The target was the bacterial RNA-binding protein KhpA.

Target sequence: MKEFLKNIVSAITDNSDTVEIEEINENDFWVYIIKVPETEVGKIIGRGGKVINSIRCLARIKGARDGKKVIVKINDQIGNGFSLPTVTADSSEESSSK

Starting antibody Fv, numbered sequentially along each chain: VH: QVQLQQSGAELVRPGTSVKVSCKASGYTKKNQITEWIKQRPGQGLEWIGVIIAVLDMINYNEKFRVKATLTADKSSSTAYMQLSSLTSDDSAVYFCARGGLEYWGQGTLVTVSA VL: DIVMTQAAPSVPVTPGESVSISCRSSKSVPPIEGYIELFWFLQRPGQSPQVLIYRVSKRASGVPDRFSGSGSGTAFTLRISRVEAEDVGVYYCMQSSQDPDTFGSGTRLEIK

Here is the predicted structure of the unmutated complex.
């Protein structure tokens, strides 16, 4: 899964060396955080969110074949290992810096 | 450094088709997302659509869904836009852009004249 | 479609003065993944558009700090401090949070 996401994201960004995929397992969920520089974020989101939603769709299909529930986030900060069923964008770290 | 080179100006007759190309140079591994923008003389900008070659996805502005056809060569840094059934309203400068609108081609003037 | 409106088609300015260019959306520009994808572009005469501001307030690489962006909801502003002759051109806002992308009508900055 990490390599799959990294390959996709690297194909659509200008600098693949800055792409990092973080994997977190919390009970029944596998959370993948796509970490990219702020200047690359728009490319991953795409117009009206279509790129990121397509990436999520592909990741969920791949995860379902392995019996995994998959969640994909962009530049989110996961603190203290808290519950992940409420997966809202906690955009407090990278994107909230001026 | 990404540079986008578009094909040259076109003078065409109504009812015909034209194909505009957009080739990236200097950096070819990535950035298979190409957007197309229309600008009529003395008027603003209109977004036509985007082709996302790595995902085999094309998203059109509904206004241009019948008018424009976007394609790309997945093995190259070249994207194409074909405009069909041309009318005088299609006379404009057409830009390609990549990198989330960070890199723009020089524009291609299309003139539809009887 | 979200309609982006720039009420002023042109703004005359004396070099050294500050100016603000307004852009309003027909409805609130929604966040996508926590980001409001609102841009400002400058098109100088005879040139392609260039990005000045992305994500409401972030300056693109190489853009002087006298350009600043702000706003939320339906109202967005580009501020240019100490206008210079090279700032002449047409300024466009654009939203990319809701499909399709839509540009404002443009505001031409003219030096008196």
């Amino acid at each position: 899964m990490k390599e799959f996401l990294k390959n996709i994201v690297s194909a659509i960004t200008d600098n693949s060396d800055t792409v990092e995929i973080e994997e977190i397992n919390e009970n029944d969920f596998w959370v993948y955080i796509i970490k990219v520089p702020e200047t690359e974020v728009g490319k991953i989101i795409g117009r009206g969110g279509k790129v990121i939603n397509s990436i999520r769709c592909l990741a969920r299909i791949k995860g379902a074949r392995d019996g995994k529930k998959v969640i994909v986030k962009i530049n989110d900060q996961i603190g203290n290992g808290f519950s992940l069923p409420t997966v809202t964008a906690d955009s407090s770290e990278e994107s909230s810096s001026k | 450094q990404v540079q986008l080179q578009q094909s040259g100006a076109e003078l065409v007759r109504p009812g015909t088709s034209v194909k505009v190309s957009c080739k990236a140079s200097g950096y070819t591994k990535k950035n298979q997302i190409t957007e197309w923008i229309k600008q009529r003389p003395g008027q603003g900008l209109e977004w036509i659509g985007v082709i996302i070659a790595v995902l085999d996805m094309i998203n059109y502005n509904e206004k241009f869904r019948v008018k424009a056809t976007l394609t790309a060569d997945k093995s190259s840094s070249t994207a194409y836009m074909q405009l069909s059934s041309l009318t005088s309203d299609d006379s404009a400068v057409y830009f390609c852009a990549r990198g989330g609108l960070e890199y723009w081609g020089q524009g291609t003037l299309v003139t539809v004249s009887a | 479609d979200i309609v982006m409106t720039q009420a002023a088609p042109s703004v005359p300015v004396t070099p050294g003065e500050s100016v603000s260019i307004s852009c309003r959306s027909s409805k609130s520009v929604p966040p996508i993944e926590g980001y409001i994808e609102l841009f400002w572009f400058l098109q100088r005469p005879g040139q392609s558009p260039q990005v000045l501001i992305y994500r409401v307030s972030k300056r693109a690489s190489g853009v002087p700090d006298r350009f600043s962006g702000s706003g939320s909801g339906t109202a967005f502003t580009l501020r240019i401090s100490r206008v210079e002759a090279e700032d002449v051109g047409v300024y466009y806002c654009m939203q990319s949070s809701q499909d399709p992308d839509t540009f404002g009508s443009g505001t031409r900055l003219e030096i008196k």

All structures were generated by modelling, and their effects on binding were computed, not measured.

## Mutant 1

Heavy-chain E35F + L55Y was combined with light-chain R55I. Glu35 had formed a salt bridge with target Arg47, Leu55 had grazed the target's helices, and Arg55 had paired with target Glu38. The mutations were predicted to weaken binding. No reliable pose emerged, although losing two charge pairs was a plausible cause.

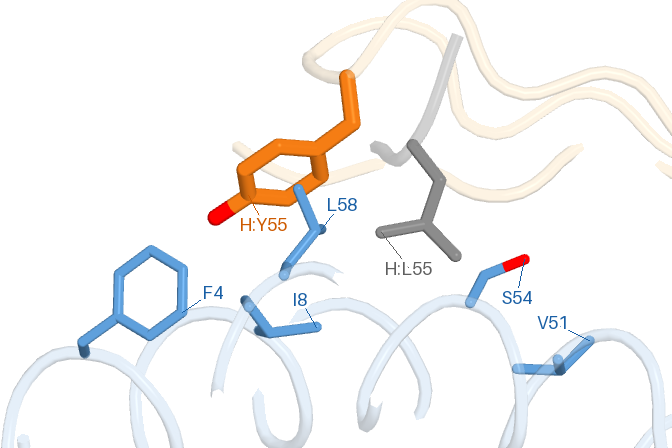
Heavy-chain L55Y near target Ile8, Val51, Ser54 and Leu58, with the old side chain gray, the new one orange and target residues blue. In every panel, a dashed line is a polar contact in that particular model; the discussion ignores those that don't recur across predictions.

## Mutant 2

Heavy-chain N31V + light-chain R55W replaced an asparagine skimming target Ala11–Asp14 and the arginine paired with Glu38. Predicted affinity showed no real departure from the incumbent, still the starting design. Val31 made no stable contact, while Trp55 lay against target Glu38 and Val41, perhaps compensating for the lost salt bridge.

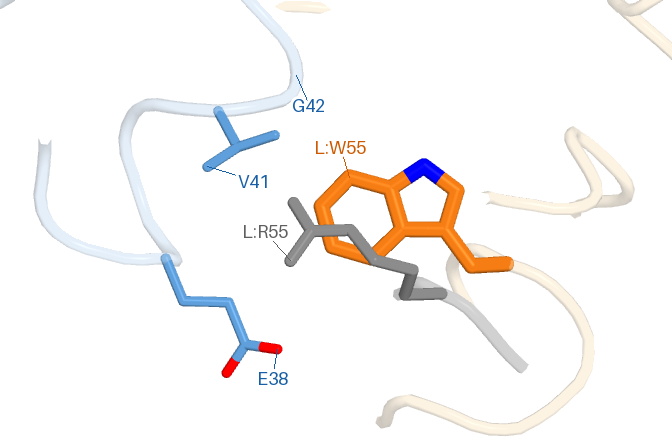
Light-chain R55W beside target Glu38, Val41 and Gly42.

## Mutant 3

Heavy-chain L55Y + Y103K altered two marginal contacts, Leu55 with the target's helices and Tyr103 with target Asp14. Introducing the pair lowered predicted affinity. The complex could not be modelled with confidence, leaving the decline unexplained.

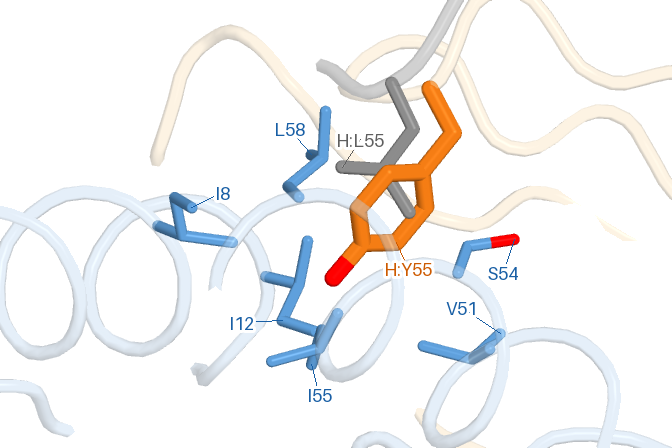
Heavy-chain L55Y among target Ile8, Ile12, Val51 and Leu58.

## Mutant 4

Heavy-chain N59Y was joined by light-chain I32Y + S96D. Asn59 had touched target Lys50 and Ile32 target Ile45, while Ser96 had hydrogen-bonded to target Arg47 and Gly48. The mutant's computed affinity decreased. Its pose was uncertain, but added bulk or a charge at position 96 may have disturbed the fit around the Arg47 loop.

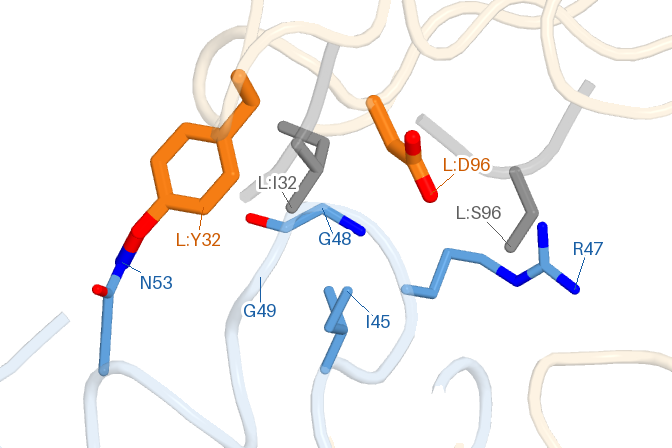
Light-chain I32Y + S96D near target Ile45, Arg47 and Gly48.

## Mutant 5

Heavy-chain G99Q accompanied light-chain S96N + D99E. Gly99 had brushed target Asp14 and Lys43, Ser96 had held the Arg47 loop, and Asp99 had paired with target Lys50. Binding was predicted to weaken, and no dependable pose was obtained. All three residues grew, so crowding was possible.

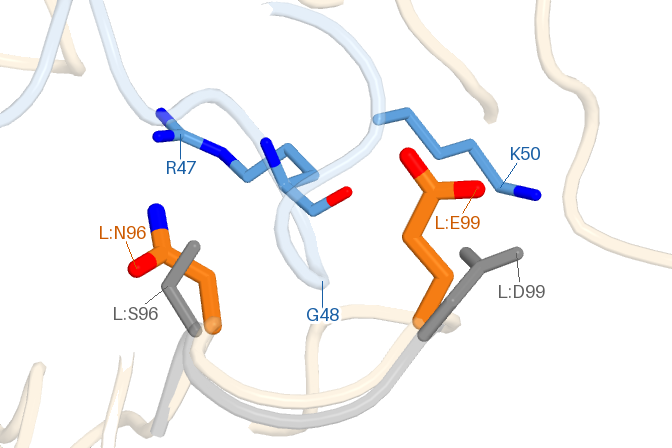
Light-chain S96N + D99E laid onto the earlier design's pose, near target Arg47, Gly48 and Lys50.

## Mutant 6

Heavy-chain E35V was combined with light-chain G34E + Y35I. Glu35 had paired with target Arg47, Gly34 had no stable contact, and Tyr35 had rested on target Val41 and Ile45. Predicted affinity declined from the incumbent. The pose was unresolved but, as in mutant 1, Arg47 had lost an acidic partner, which may have contributed.

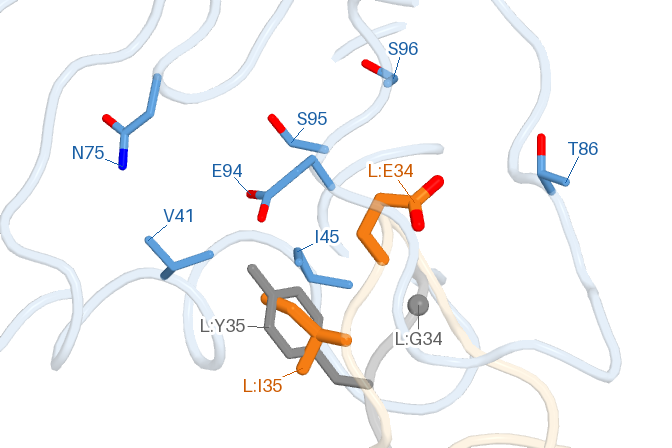
Light-chain G34E + Y35I with target residues including Val41 and Ile45.

## Mutant 7

Heavy-chain L55Y alone replaced the CDR-H2 leucine that grazed target Ile8, Val51, Ser54 and Leu58. Introducing it kept predicted affinity about level, and the incumbent stayed. Tyr55 met Ile8 and hydrogen-bonded to its backbone, but heavy-chain Val54 lost target Ala11, possibly offsetting the gain. The declines of mutants 1 and 3 therefore probably involved their other mutations.

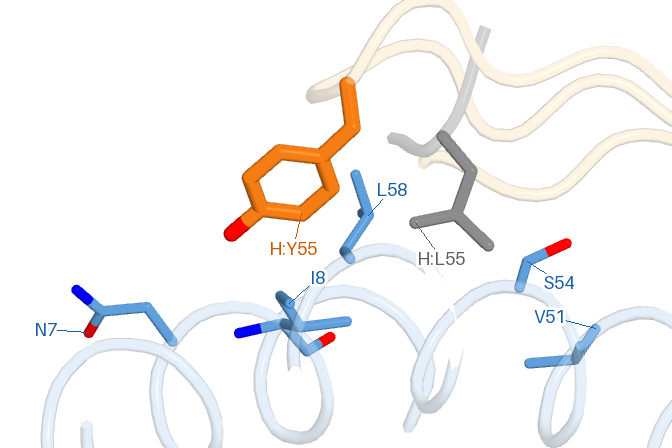
Heavy-chain L55Y near target Asn7, Ile8, Val51 and Leu58.

## Mutant 8

Light-chain E33V + G34D + Y54F changed a glutamate that paired with target Arg56 and lay against Ile45, Ile52 and Ile74. Gly34 had no lasting contact, and framework Tyr54 only skimmed target Glu38 and Thr39. The mutant's predicted affinity decreased. No trustworthy pose was found, but valine could not have preserved the Arg56 salt bridge.

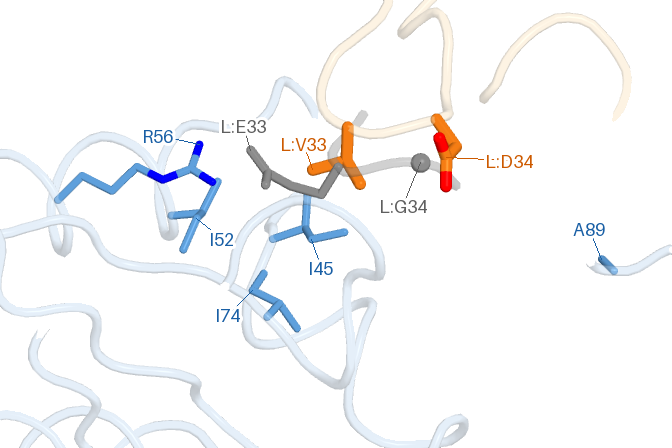
Light-chain E33V + G34D near target Ile45, Ile52, Arg56 and Ile74.

## Mutant 9

Heavy-chain L55W returned to the leucine loosely facing the target's helices. The mutation was predicted to strengthen binding, and this mutant became the incumbent. Trp55 packed against target Ile8, Ile12, Val51 and Ile55, and heavy-chain Met57 gained contact with target Lys50. The broad indole ring probably covered this hydrophobic patch more fully than leucine or tyrosine had.

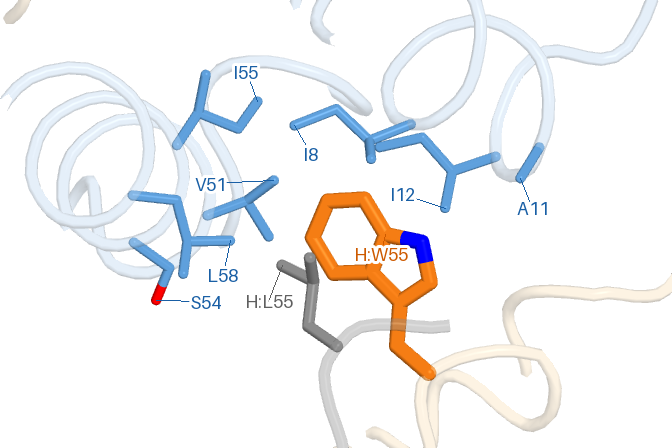
Heavy-chain L55W with target Ile8, Ile12, Val51 and Ile55.

## Mutant 10

Light-chain K58N replaced a CDR-L2 lysine that now only brushed target Glu38. Computed affinity did not depart appreciably from the incumbent, which was retained. Asn58 made no stable contact, suggesting that the lysine had contributed little. Heavy-chain Tyr27 and Lys29 gained contacts with target Asp14 without evident benefit.

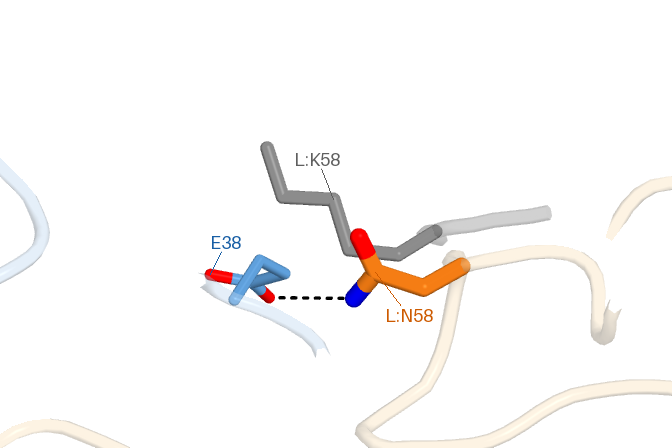
Light-chain K58N near target Glu38.

## Mutant 11

Heavy-chain I33L altered a CDR-H1 isoleucine resting on target Ile12 and Lys43. Introducing it lowered predicted affinity. Leu33 lost Ile12 and scarcely reached Lys43, so isoleucine's branching apparently suited this pose better, despite the residues' equal size.

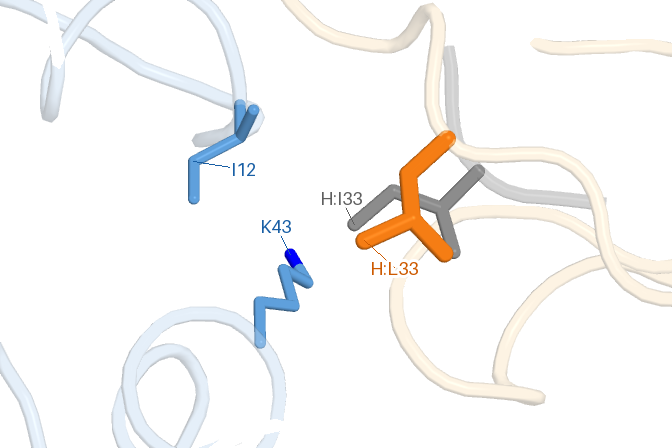
Heavy-chain I33L beside target Ile12 and Lys43.

## Mutant 12

Heavy-chain N31D + E35D + G100E changed an asparagine without stable contacts, the glutamate paired with target Arg47, and a CDR-H3 glycine grazing Lys43 and Arg47. Predicted affinity increased, and all three mutations entered the incumbent. In a shifted pose, Asp31 touched target Ile12, Asp35 kept the salt bridge, and Glu100 engaged both the charge and the backbone of Arg47. Heavy-chain Trp55 also reached target Ser54. Closer engagement of Arg47 plausibly helped, although no mutation was tested separately.

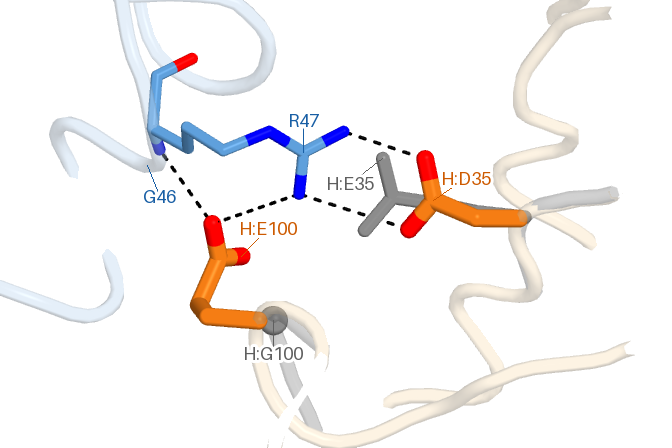
Heavy-chain E35D + G100E near target Gly46 and Arg47, with the old binder laid onto the new pose.

## Mutant 13

Heavy-chain W55I + L101W replaced the tryptophan covering the target's hydrophobic patch and the CDR-H3 leucine lying against target Arg47. The pair was predicted to weaken binding greatly. The pose moved, leaving Ile55 and Trp101 only faintly in touch with their respective sites. Isoleucine was probably too small for the patch and tryptophan ill-shaped for position 101, but their shares could not be separated.

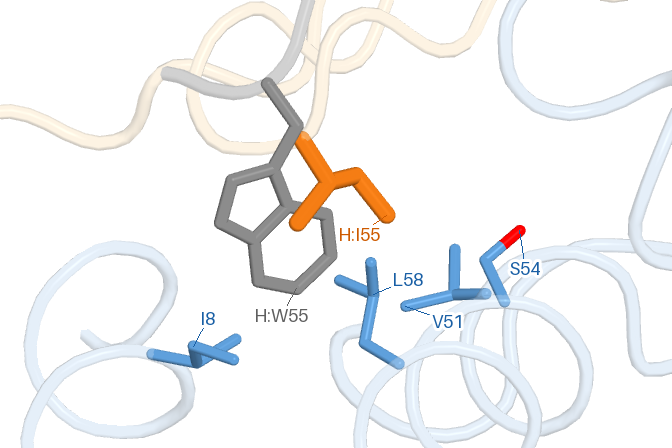
Heavy-chain W55I near target Ile8, Val51, Ser54 and Leu58, with the old binder laid onto the new pose.

## Mutant 14

Heavy-chain L101T changed only the leucine against target Arg47. Predicted affinity fell far below the incumbent's. Thr101 hardly reached Arg47, the pose shifted, and heavy-chain Glu100 lost its salt bridge. Leucine probably supported the arginine's aliphatic stem in a way that neither small, polar threonine nor bulky tryptophan reproduced.

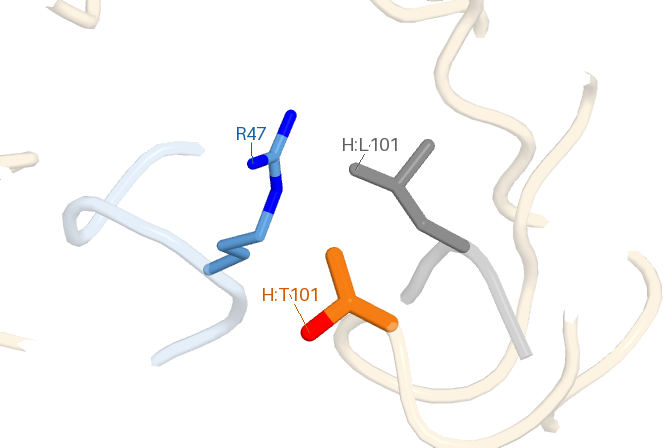
Heavy-chain L101T beside target Arg47.

## Mutant 15

Light-chain E33S + E37N removed two CDR-L1 glutamates. Glu33 had paired with target Arg56 and touched Ile45 and Ile52, while Glu37 had lain against target Arg47 and hydrogen-bonded to the Gly48 backbone. Introducing the pair sharply lowered predicted affinity. Both replacements made only glancing contacts, and heavy-chain Glu100 lost its backbone bond to Arg47. The shorter, neutral residues likely lacked the reach and charge suited to this basic surface.

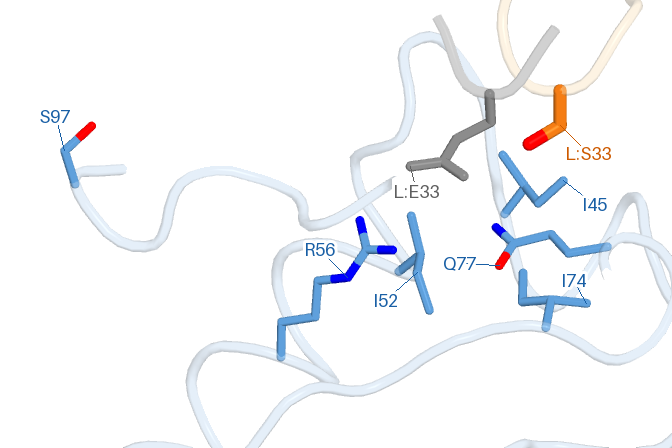
Light-chain E33S near target Ile45, Ile52 and Arg56.

## Mutant 16

Heavy-chain I33L + V50F changed residues that by now only grazed target Val51 and Lys50, respectively. The mutant's predicted affinity increased, and it became the incumbent. In a shifted pose, Leu33 and Phe50 both lay against Lys50, whose long aliphatic stem suits nonpolar neighbors. This apparently outweighed losing the heavy-chain Glu100 salt bridge and Asp31 contact. Unlike in mutant 11, position 33 had little packing to lose, but both background and partner mutation differed, so neither mutation could be credited alone.

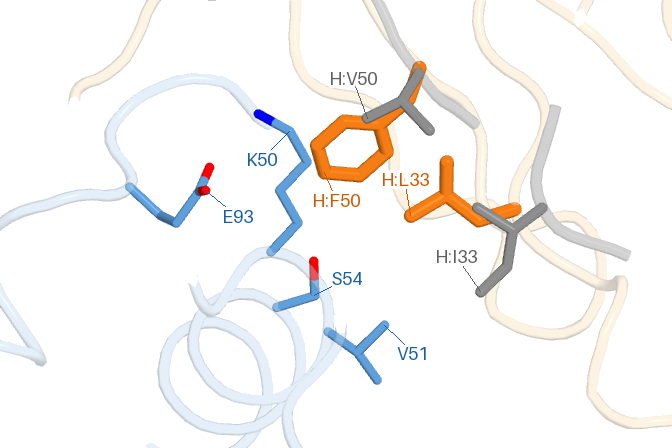
Heavy-chain I33L + V50F near target Lys50, Val51 and Ser54, with the old binder laid onto the new pose.

## Mutant 17

Light-chain Y35N + Q98E + D99E altered three residues that had no stable target contact in the incumbent. The mutations were predicted to leave binding essentially unchanged and were not adopted. The pose shifted and Glu99 paired with target Lys50, while Asn35 and Glu98 stayed unengaged. The new salt bridge may have added little because light-chain Asp101 had already paired with that lysine.

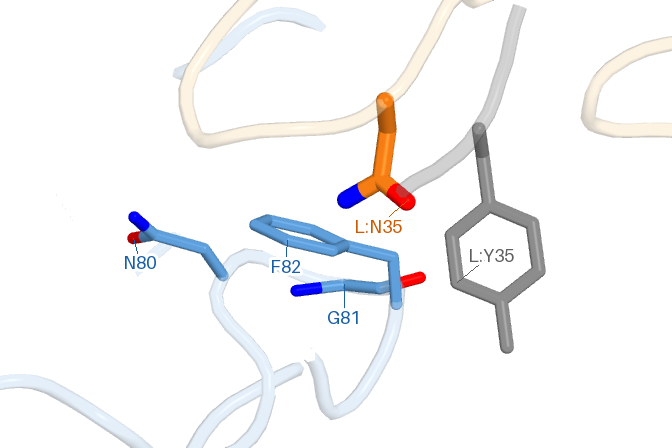
Light-chain Y35N with target Asn80, Gly81 and Phe82.

## The resulting design

Mutant 16 was the best overall, carrying heavy-chain N31D + I33L + E35D + V50F + L55W + G100E and an unchanged light chain. Its interface was modelled with confidence, and its predicted binding was far stronger than the starting design's.

Final sequence: VH: QVQLQQSGAELVRPGTSVKVSCKASGYTKKDQLTDWIKQRPGQGLEWIGFIIAVWDMINYNEKFRVKATLTADKSSSTAYMQLSSLTSDDSAVYFCARGELEYWGQGTLVTVSA VL: DIVMTQAAPSVPVTPGESVSISCRSSKSVPPIEGYIELFWFLQRPGQSPQVLIYRVSKRASGVPDRFSGSGSGTAFTLRISRVEAEDVGVYYCMQSSQDPDTFGSGTRLEIK

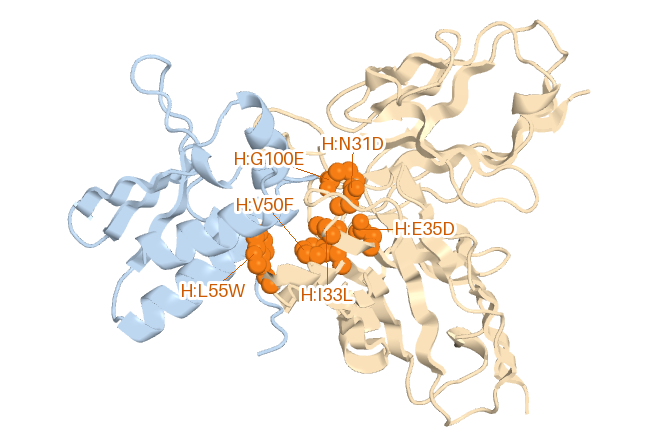
The final complex, with the target pale blue, the binder pale orange and side chains differing from the start shown as orange spheres.

## What the predictions favored

On the helical patch formed by target Ile8, Ile12, Val51, Ile55 and Leu58, the predictions favored a large aromatic side chain at heavy-chain position 55. Tryptophan was preferred, with tyrosine no better than leucine. Target Lys50 appeared to suit nonpolar packing from heavy-chain Leu33 and Phe50, taken together.

The loop around target Arg47 was best served by both acidic and hydrophobic partners. Heavy-chain Asp35 and light-chain Asp101 supplied salt bridges, heavy-chain Glu100 and light-chain Glu37 bonded to the loop's backbone, and light-chain Ser96 hydrogen-bonded to the arginine. Heavy-chain Leu101 provided packing that appeared especially sensitive to shape. Nearby, light-chain Glu33 paired with target Arg56.

The clearest change to avoid was replacing heavy-chain Leu101 with threonine. The predictions also disfavored mutants that exchanged heavy-chain Trp55 for isoleucine, removed the acid at heavy-chain 35 or light-chain 33 and 37, or enlarged light-chain Ser96, although these changes were tested only in combinations. Mutating peripheral residues such as light-chain Lys58 brought no predicted gain.